Substitutions in a nanobody against a Moritella OmpR/PhoB-type domain

Target, an OmpR/PhoB-type domain-containing protein from Moritella: MQLGNDTLERKSLLEEFVVEIDGKIISSKTKVVLDAETGLMLTIISRPQRNIINVLYNNAGIIFSKKDIKEIGWPGRVVSNSSVVVAISEIRSVIGNNRIITISGEGYLFNSLL

Starting nanobody: QLQLVESGGGLVQPGGSLRLSCEASGFTISNFVMGWYRQAPGKQRELVAYIFTPSRIDYADSVKGRFTISRDNAKNTVYLQMNSLRPEDTAIYYCAKVGPNRYEPSEGYWGKGTPVTVSS

Modelled complex:
């Protein structure tokens, strides 16, 4: 764990983030997902995946369209709808299928009610 | 520790303009859907506009074309530019961190509001 309480509070004001979901620590500073209890590496995720997780988590229950996800994960870049679908699938493999809910025809939301 | 502080309200004549500001502290607005709501006397609080980073913006039908929501991440501030004001825009305007149902005011986190009166 590289972040202290003082650093975390300042970084949340500066677009940096650390989030904890079901015992997994995800940070804007690293590709590494850490186990919150042990501090050991669990897996690696990409920058688009980290940013998408952060926004969905902080706005739990709000539906984000594929267009929204593109802007979150790939700002200023042109990506396909399939890139969004793949990224969501990869996010689900990290934080669980029950955390990211597909709302057919509308988009995705983070489920905080588990 | 989290605070939303609105300012910029006042008395203005029909057809006039006001710019509302909402400064956030204790959290970074760029990570959140932010919005403006309003409550006229005797009415329920209603959504006026919301902004999601980087470009998702929407407005109530009653204000489209007249109001513009924006944000300045460096100042941690959300703005509402209100043009062509009408008497029916008279209300207390609230800044909010928008909740899961953006049309349900009780789900958001709110500032104290800034009053706007449009009267000749």
């Amino acid at each position: 764990m590289q972040l202290g309480n003082d650093t975390l509070e300042r970084k949340s004001l500066l677009e940096e983030f650390v989030v904890e979901i079901d015992g997994k620590i995800i940070s804007s500073k690293t590709k590494v997902v850490l186990d919150a209890e042990t501090g050991l590496m669990l897996t690696i995720i990409s920058r688009p995946q980290r940013n998408i997780i952060n926004v969905l988590y902080n706005n739990a229950g709000i539906i984000f369209s594929k267009k929204d996800i593109k802007e979150i994960g790939w700002p200023g870049r042109v990506v396909s709808n399939s890139s969004v679908v793949v990224a969501i699938s990869e996010i689900r493999s990290v934080i669980g299928n029950n955390r990211i809910i597909t709302i057919s025809g509308e988009g995705y939301l983070f489920n905080s009610l588990l | 520790q989290l605070q939303l502080v609105e300012s910029g309200g006042g008395l203005v004549q029909p057809g006039g303009s006001l710019r509302l500001s909402c400064e956030a502290s204790g959290f970074t607005i760029s990570n959140f859907v932010m919005g403006w709501y309003r409550q006229a006397p005797g009415k329920q609080r209603e959504l006026v506009a919301y902004i999601f980073t980087p470009s998702r913006i929407d407005y109530a039908d009653s204000v489209k074309g007249r109001f513009t929501i924006s944000r300045d991440n460096a100042k941690n501030t959300v703005y509402l530019q209100m043009n062509s004001l009408r008497p029916e825009d008279t209300a207390i305007y609230y800044c909010a961190k928008v909740g899961p149902n953006r049309y349900e005011p009780s789900e958001g986190y709110w500032g104290k509001g800034t009053p706007v009166t449009v009267s000749s």

Residues are numbered sequentially along each chain, not by an antibody scheme. Every structure and every effect on binding described here was computed, and none was measured.

The site combined helical target residues, including V55, N58, D68, E71 and I72, with the loop from N59 to S65. In the starting nanobody, CDR1 lay against target L14, E15, N58, N59, I62 and F64. CDR2 met target V55, F64, D68 and I72, while CDR3 rested on target G61. Each mutant was compared with the current lead, initially this starting design.

1. When F32S was introduced into CDR1, the predicted complex was about as tight as before, and the lead stood. The phenylalanine had rested against target N58, whereas the serine only grazed target N59 in a shifted pose. The aromatic ring therefore seemed to bring little net benefit.

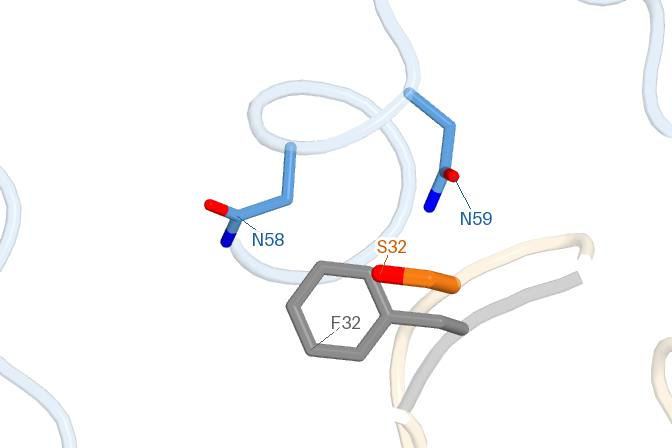
F32S near target N58 and N59, with the old side chain in gray, the new one in orange and target residues in blue. Dashes in these pictures mark polar contacts in a single prediction; a bond that most other predictions lack is treated as absent in the text.

2. Against the current lead, V33N in CDR1 was predicted to bind far worse. The valine had contacted target I62 and F64 while its backbone hydrogen-bonded to target N59. The mutant could not be placed reliably, plausibly because a polar amide is a poor partner for those hydrophobic side chains.

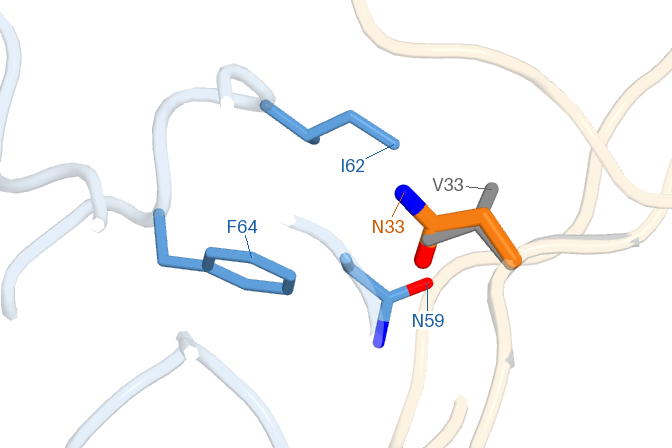
V33N laid onto the earlier design's pose, with target N59, I62 and F64.

3. The G99N mutant, altered in CDR3, was modelled as a far weaker binder than the lead. The glycine had only brushed target I62, yet no dependable pose emerged with asparagine. That slight contact does not explain the loss, though glycine may have allowed a close fit or an unusual backbone conformation.

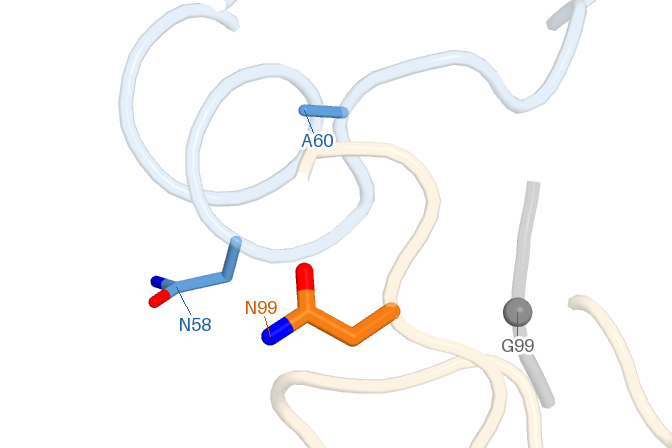
G99N laid onto the earlier design's pose, with target N58 and A60.

4. For F32E, the prediction was reduced binding. The ring that had lain against target N58 gave way to a carboxylate, and the binding mode became uncertain. Since serine had been tolerated here, the cost more likely came from the charge than from losing the ring.

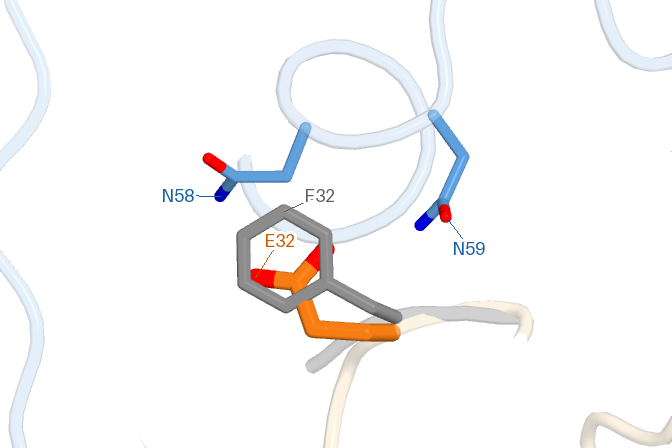
F32E beside target N58 and N59.

5. With P100A in CDR3, the modelled complex was tighter, and this mutant became the current lead. Both proline and alanine sat against target G61, so the contact alone did not account for the gain. The pose shifted, suggesting that removing the proline ring let the loop settle more comfortably.

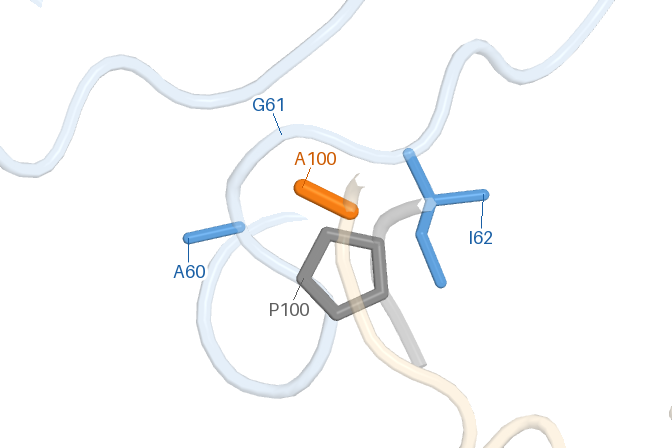
P100A beside target A60, G61 and I62.

6. Relative to the new lead, A100W was computed to bind worse, so alanine stayed. Tryptophan still reached target G61, but the pose moved and nanobody R56 lost its packing against target D68. A bulky ring here may have displaced the binder enough to disturb CDR2.

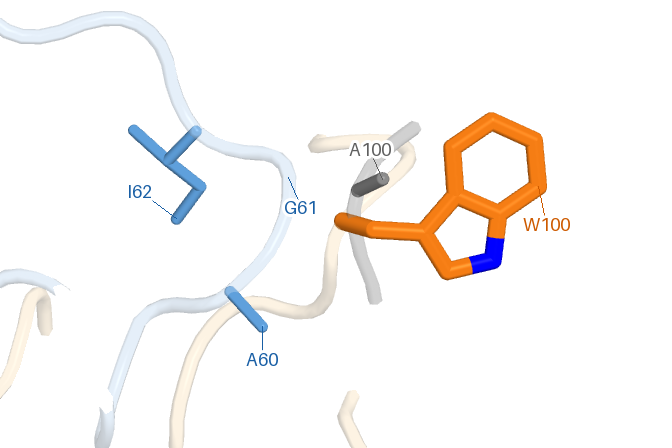
A100W beside target A60, G61 and I62.

7. Built on the lead carrying P100A, the F32L mutant was predicted to be a far stronger binder and took over as the current lead. Leucine met target N58, as phenylalanine had, but in an adjusted pose. A smaller nonpolar side chain may have fitted better than the ring, supplying packing that serine lacked without the charge of glutamate.

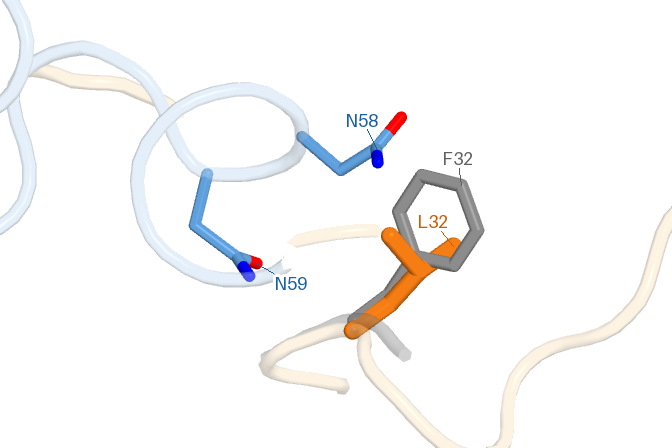
F32L near target N58 and N59, with the old binder laid onto the new pose.

8. R56Q in CDR2 was expected to reduce binding sharply. In the lead, the arginine formed a salt bridge with target D68 and a hydrogen bond to the backbone of target I63. Glutamine lay against D68 and hydrogen-bonded to it in a shifted pose, but a neutral amide apparently could not replace those two interactions.

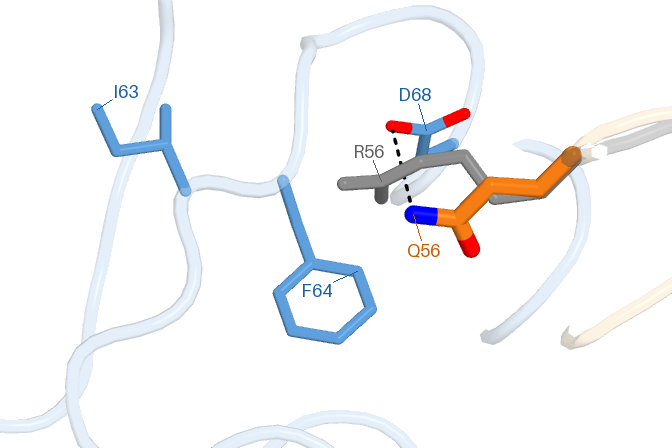
R56Q near target I63, F64 and D68, with the old binder laid onto the new pose.

9. When S106A was introduced into CDR3, predicted binding was essentially unchanged, and the substitution was not kept. Although the pose moved, neither serine nor alanine held a lasting contact with the target, consistent with a position outside the interface.

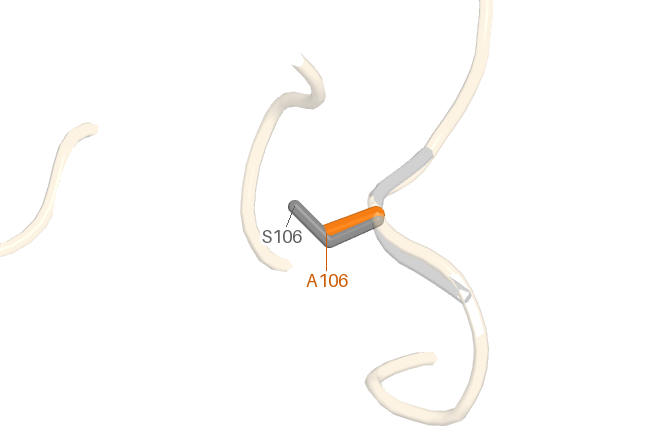
S106A with the old binder laid onto the new pose and no target residue close enough to be drawn.

10. Compared with the current lead, F52W in CDR2 was predicted to bind worse. Tryptophan kept the phenylalanine's contacts with target V55, F64 and I72 and added target D68, but nanobody V33 lost touch with F64. The larger ring seemed to gain its extra reach at a neighbour's expense.

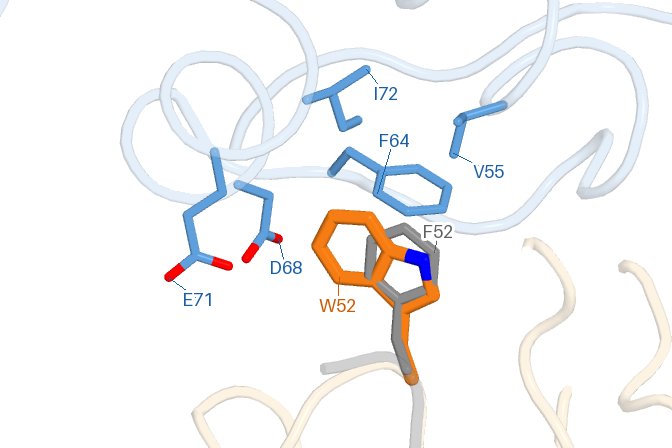
F52W among target V55, F64, D68, E71 and I72.

11. The R56A mutant was a far weaker binder than the lead in the model. A methyl group could supply neither the salt bridge to target D68 nor the hydrogen bond to the target I63 backbone, and no trustworthy pose was found. This supported reading the arginine as an anchor.

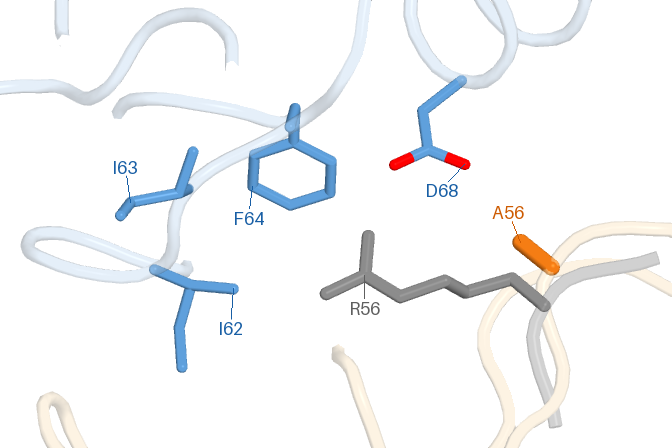
R56A near target I62, I63, F64 and D68.

12. For V98T in CDR3, the prediction was reduced binding. Valine and threonine have similar shapes, and both lay against target I62. The likely cost was chemical, since a hydroxyl replaced a methyl group beside a hydrophobic side chain that could offer it no hydrogen bond.

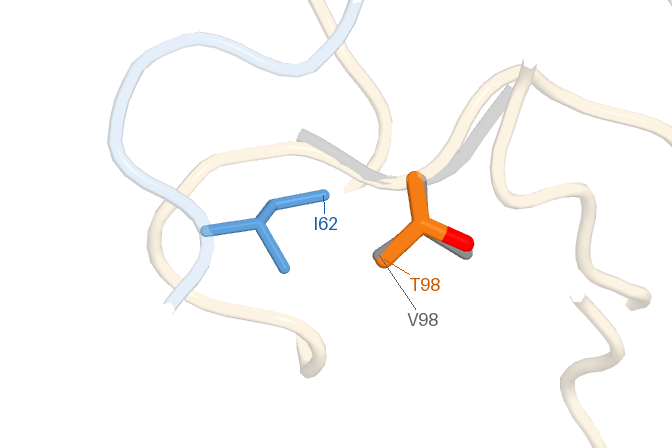
V98T beside target I62.

13. With T28H in CDR1, the modelled complex was about as tight as the lead's, so threonine remained. In the starting design it had touched target L14 and E15 and hydrogen-bonded to the L14 backbone. In the current lead it had no persistent target contact, and histidine made none either.

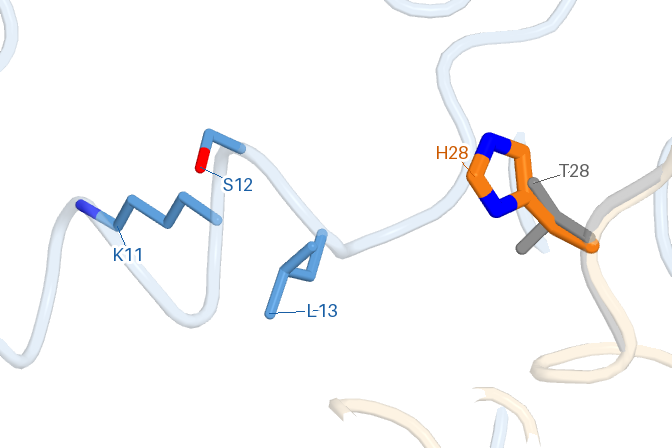
T28H with target K11, S12 and L13.

14. Set against the lead, S55V in CDR2 was computed to bind worse. The serine's hydrogen bond to target E71 was exchanged for valine packing against target K67. The pose shifted, and nanobody T53 also lost its hydrogen bond to E71. The new contact apparently did not repay these polar losses.

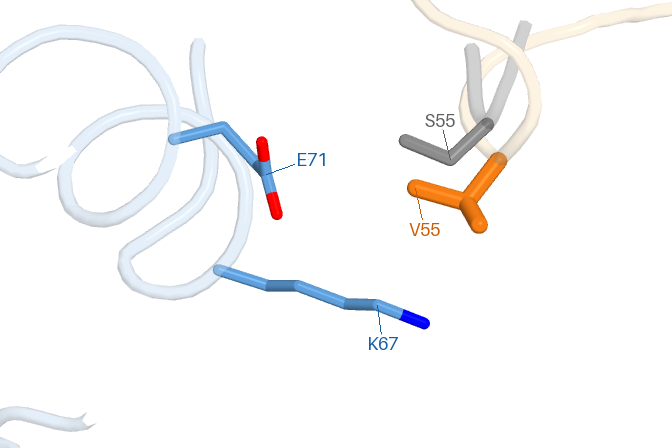
S55V near target K67 and E71.

15. The T28V mutant was predicted to be neither clearly stronger nor weaker than the lead and was not carried forward. Like threonine and histidine, valine did not engage the target consistently, which probably explained the tolerance at this position.

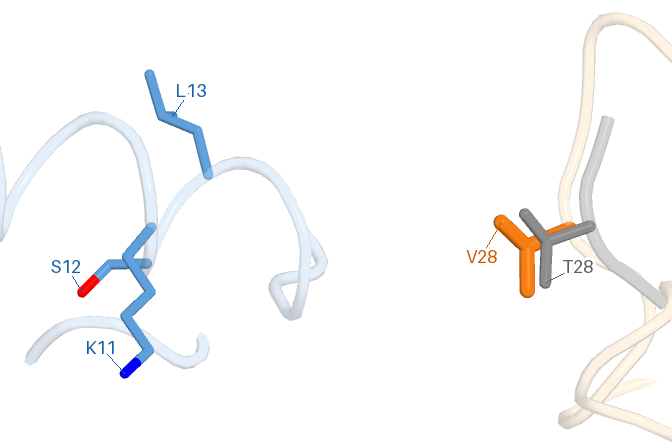
T28V with target K11, S12 and L13.

16. R56S was expected to reduce binding greatly. Serine hydrogen-bonded to target D68 in an altered pose, but the salt bridge and the bond to the target I63 backbone were gone. As with glutamine, a neutral hydrogen bond seemed a poor substitute for arginine's charge and reach.

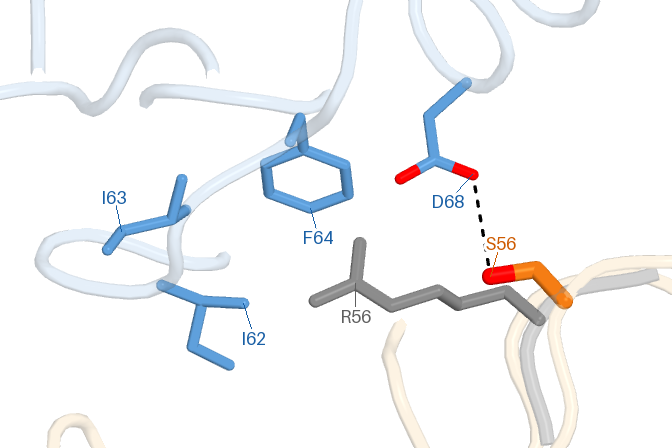
R56S near target I62, I63, F64 and D68.

17. When P54G was introduced into CDR2, the predicted complex was tighter, and this mutant became the current lead. Proline had made no stable target contact and glycine only skimmed target E71, but their neighbours rearranged as the pose shifted. Nanobody F52 left target V55 and I72 for I62 and D68. The backbone of nanobody S55 gained a hydrogen bond to E71, while nanobody T53 lost its own. The benefit was probably indirect, arising from a more flexible loop.

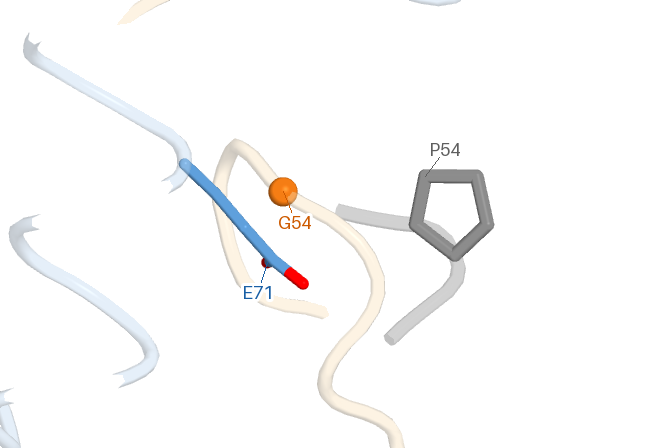
P54G near target E71, with the old binder laid onto the new pose.

The best design overall carried F32L, P54G and P100A. It was predicted to bind far better than the start, and its interface was modelled with confidence.

Final nanobody: QLQLVESGGGLVQPGGSLRLSCEASGFTISNLVMGWYRQAPGKQRELVAYIFTGSRIDYADSVKGRFTISRDNAKNTVYLQMNSLRPEDTAIYYCAKVGANRYEPSEGYWGKGTPVTVSS

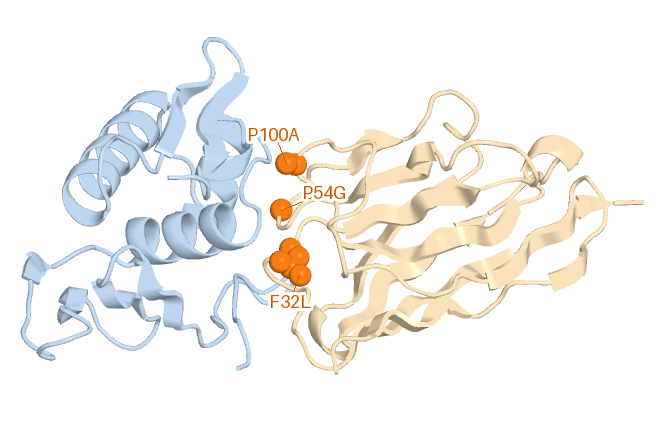
The whole final complex, with the target in pale blue, the binder in pale orange and the side chains that differ from the start as orange spheres.

For this target, the predictions favoured nonpolar packing on the loop around I62 and F64, flanked by specific polar contacts. Nanobody V33, F52 and V98 covered that hydrophobic patch. On its acidic flank, the preferred partners were a long, positive side chain at nanobody position 56, arginine, for target D68, and a small hydrogen-bonding one at 55, serine, for target E71. On the other flank, a medium nonpolar side chain at 32, leucine, best suited target N58. The final model also had hydrogen bonds from nanobody S30 to target E15, N31 to target N54 and K97 to the target N58 backbone, though these positions were not varied. The backbones of nanobody N31 and V33 bonded to target N59.

In the binder's loops, the predictions favoured small residues: glycine at 54 and 99, and alanine at 100. Positions 28 and 106 tolerated the substitutions tried. The changes to avoid, by the same predictions, were neutral replacements for R56, polar groups at 33 or 98, a negative charge at 32, a nonpolar replacement for S55, asparagine at 99, and the bulk of tryptophan at 52 or 100.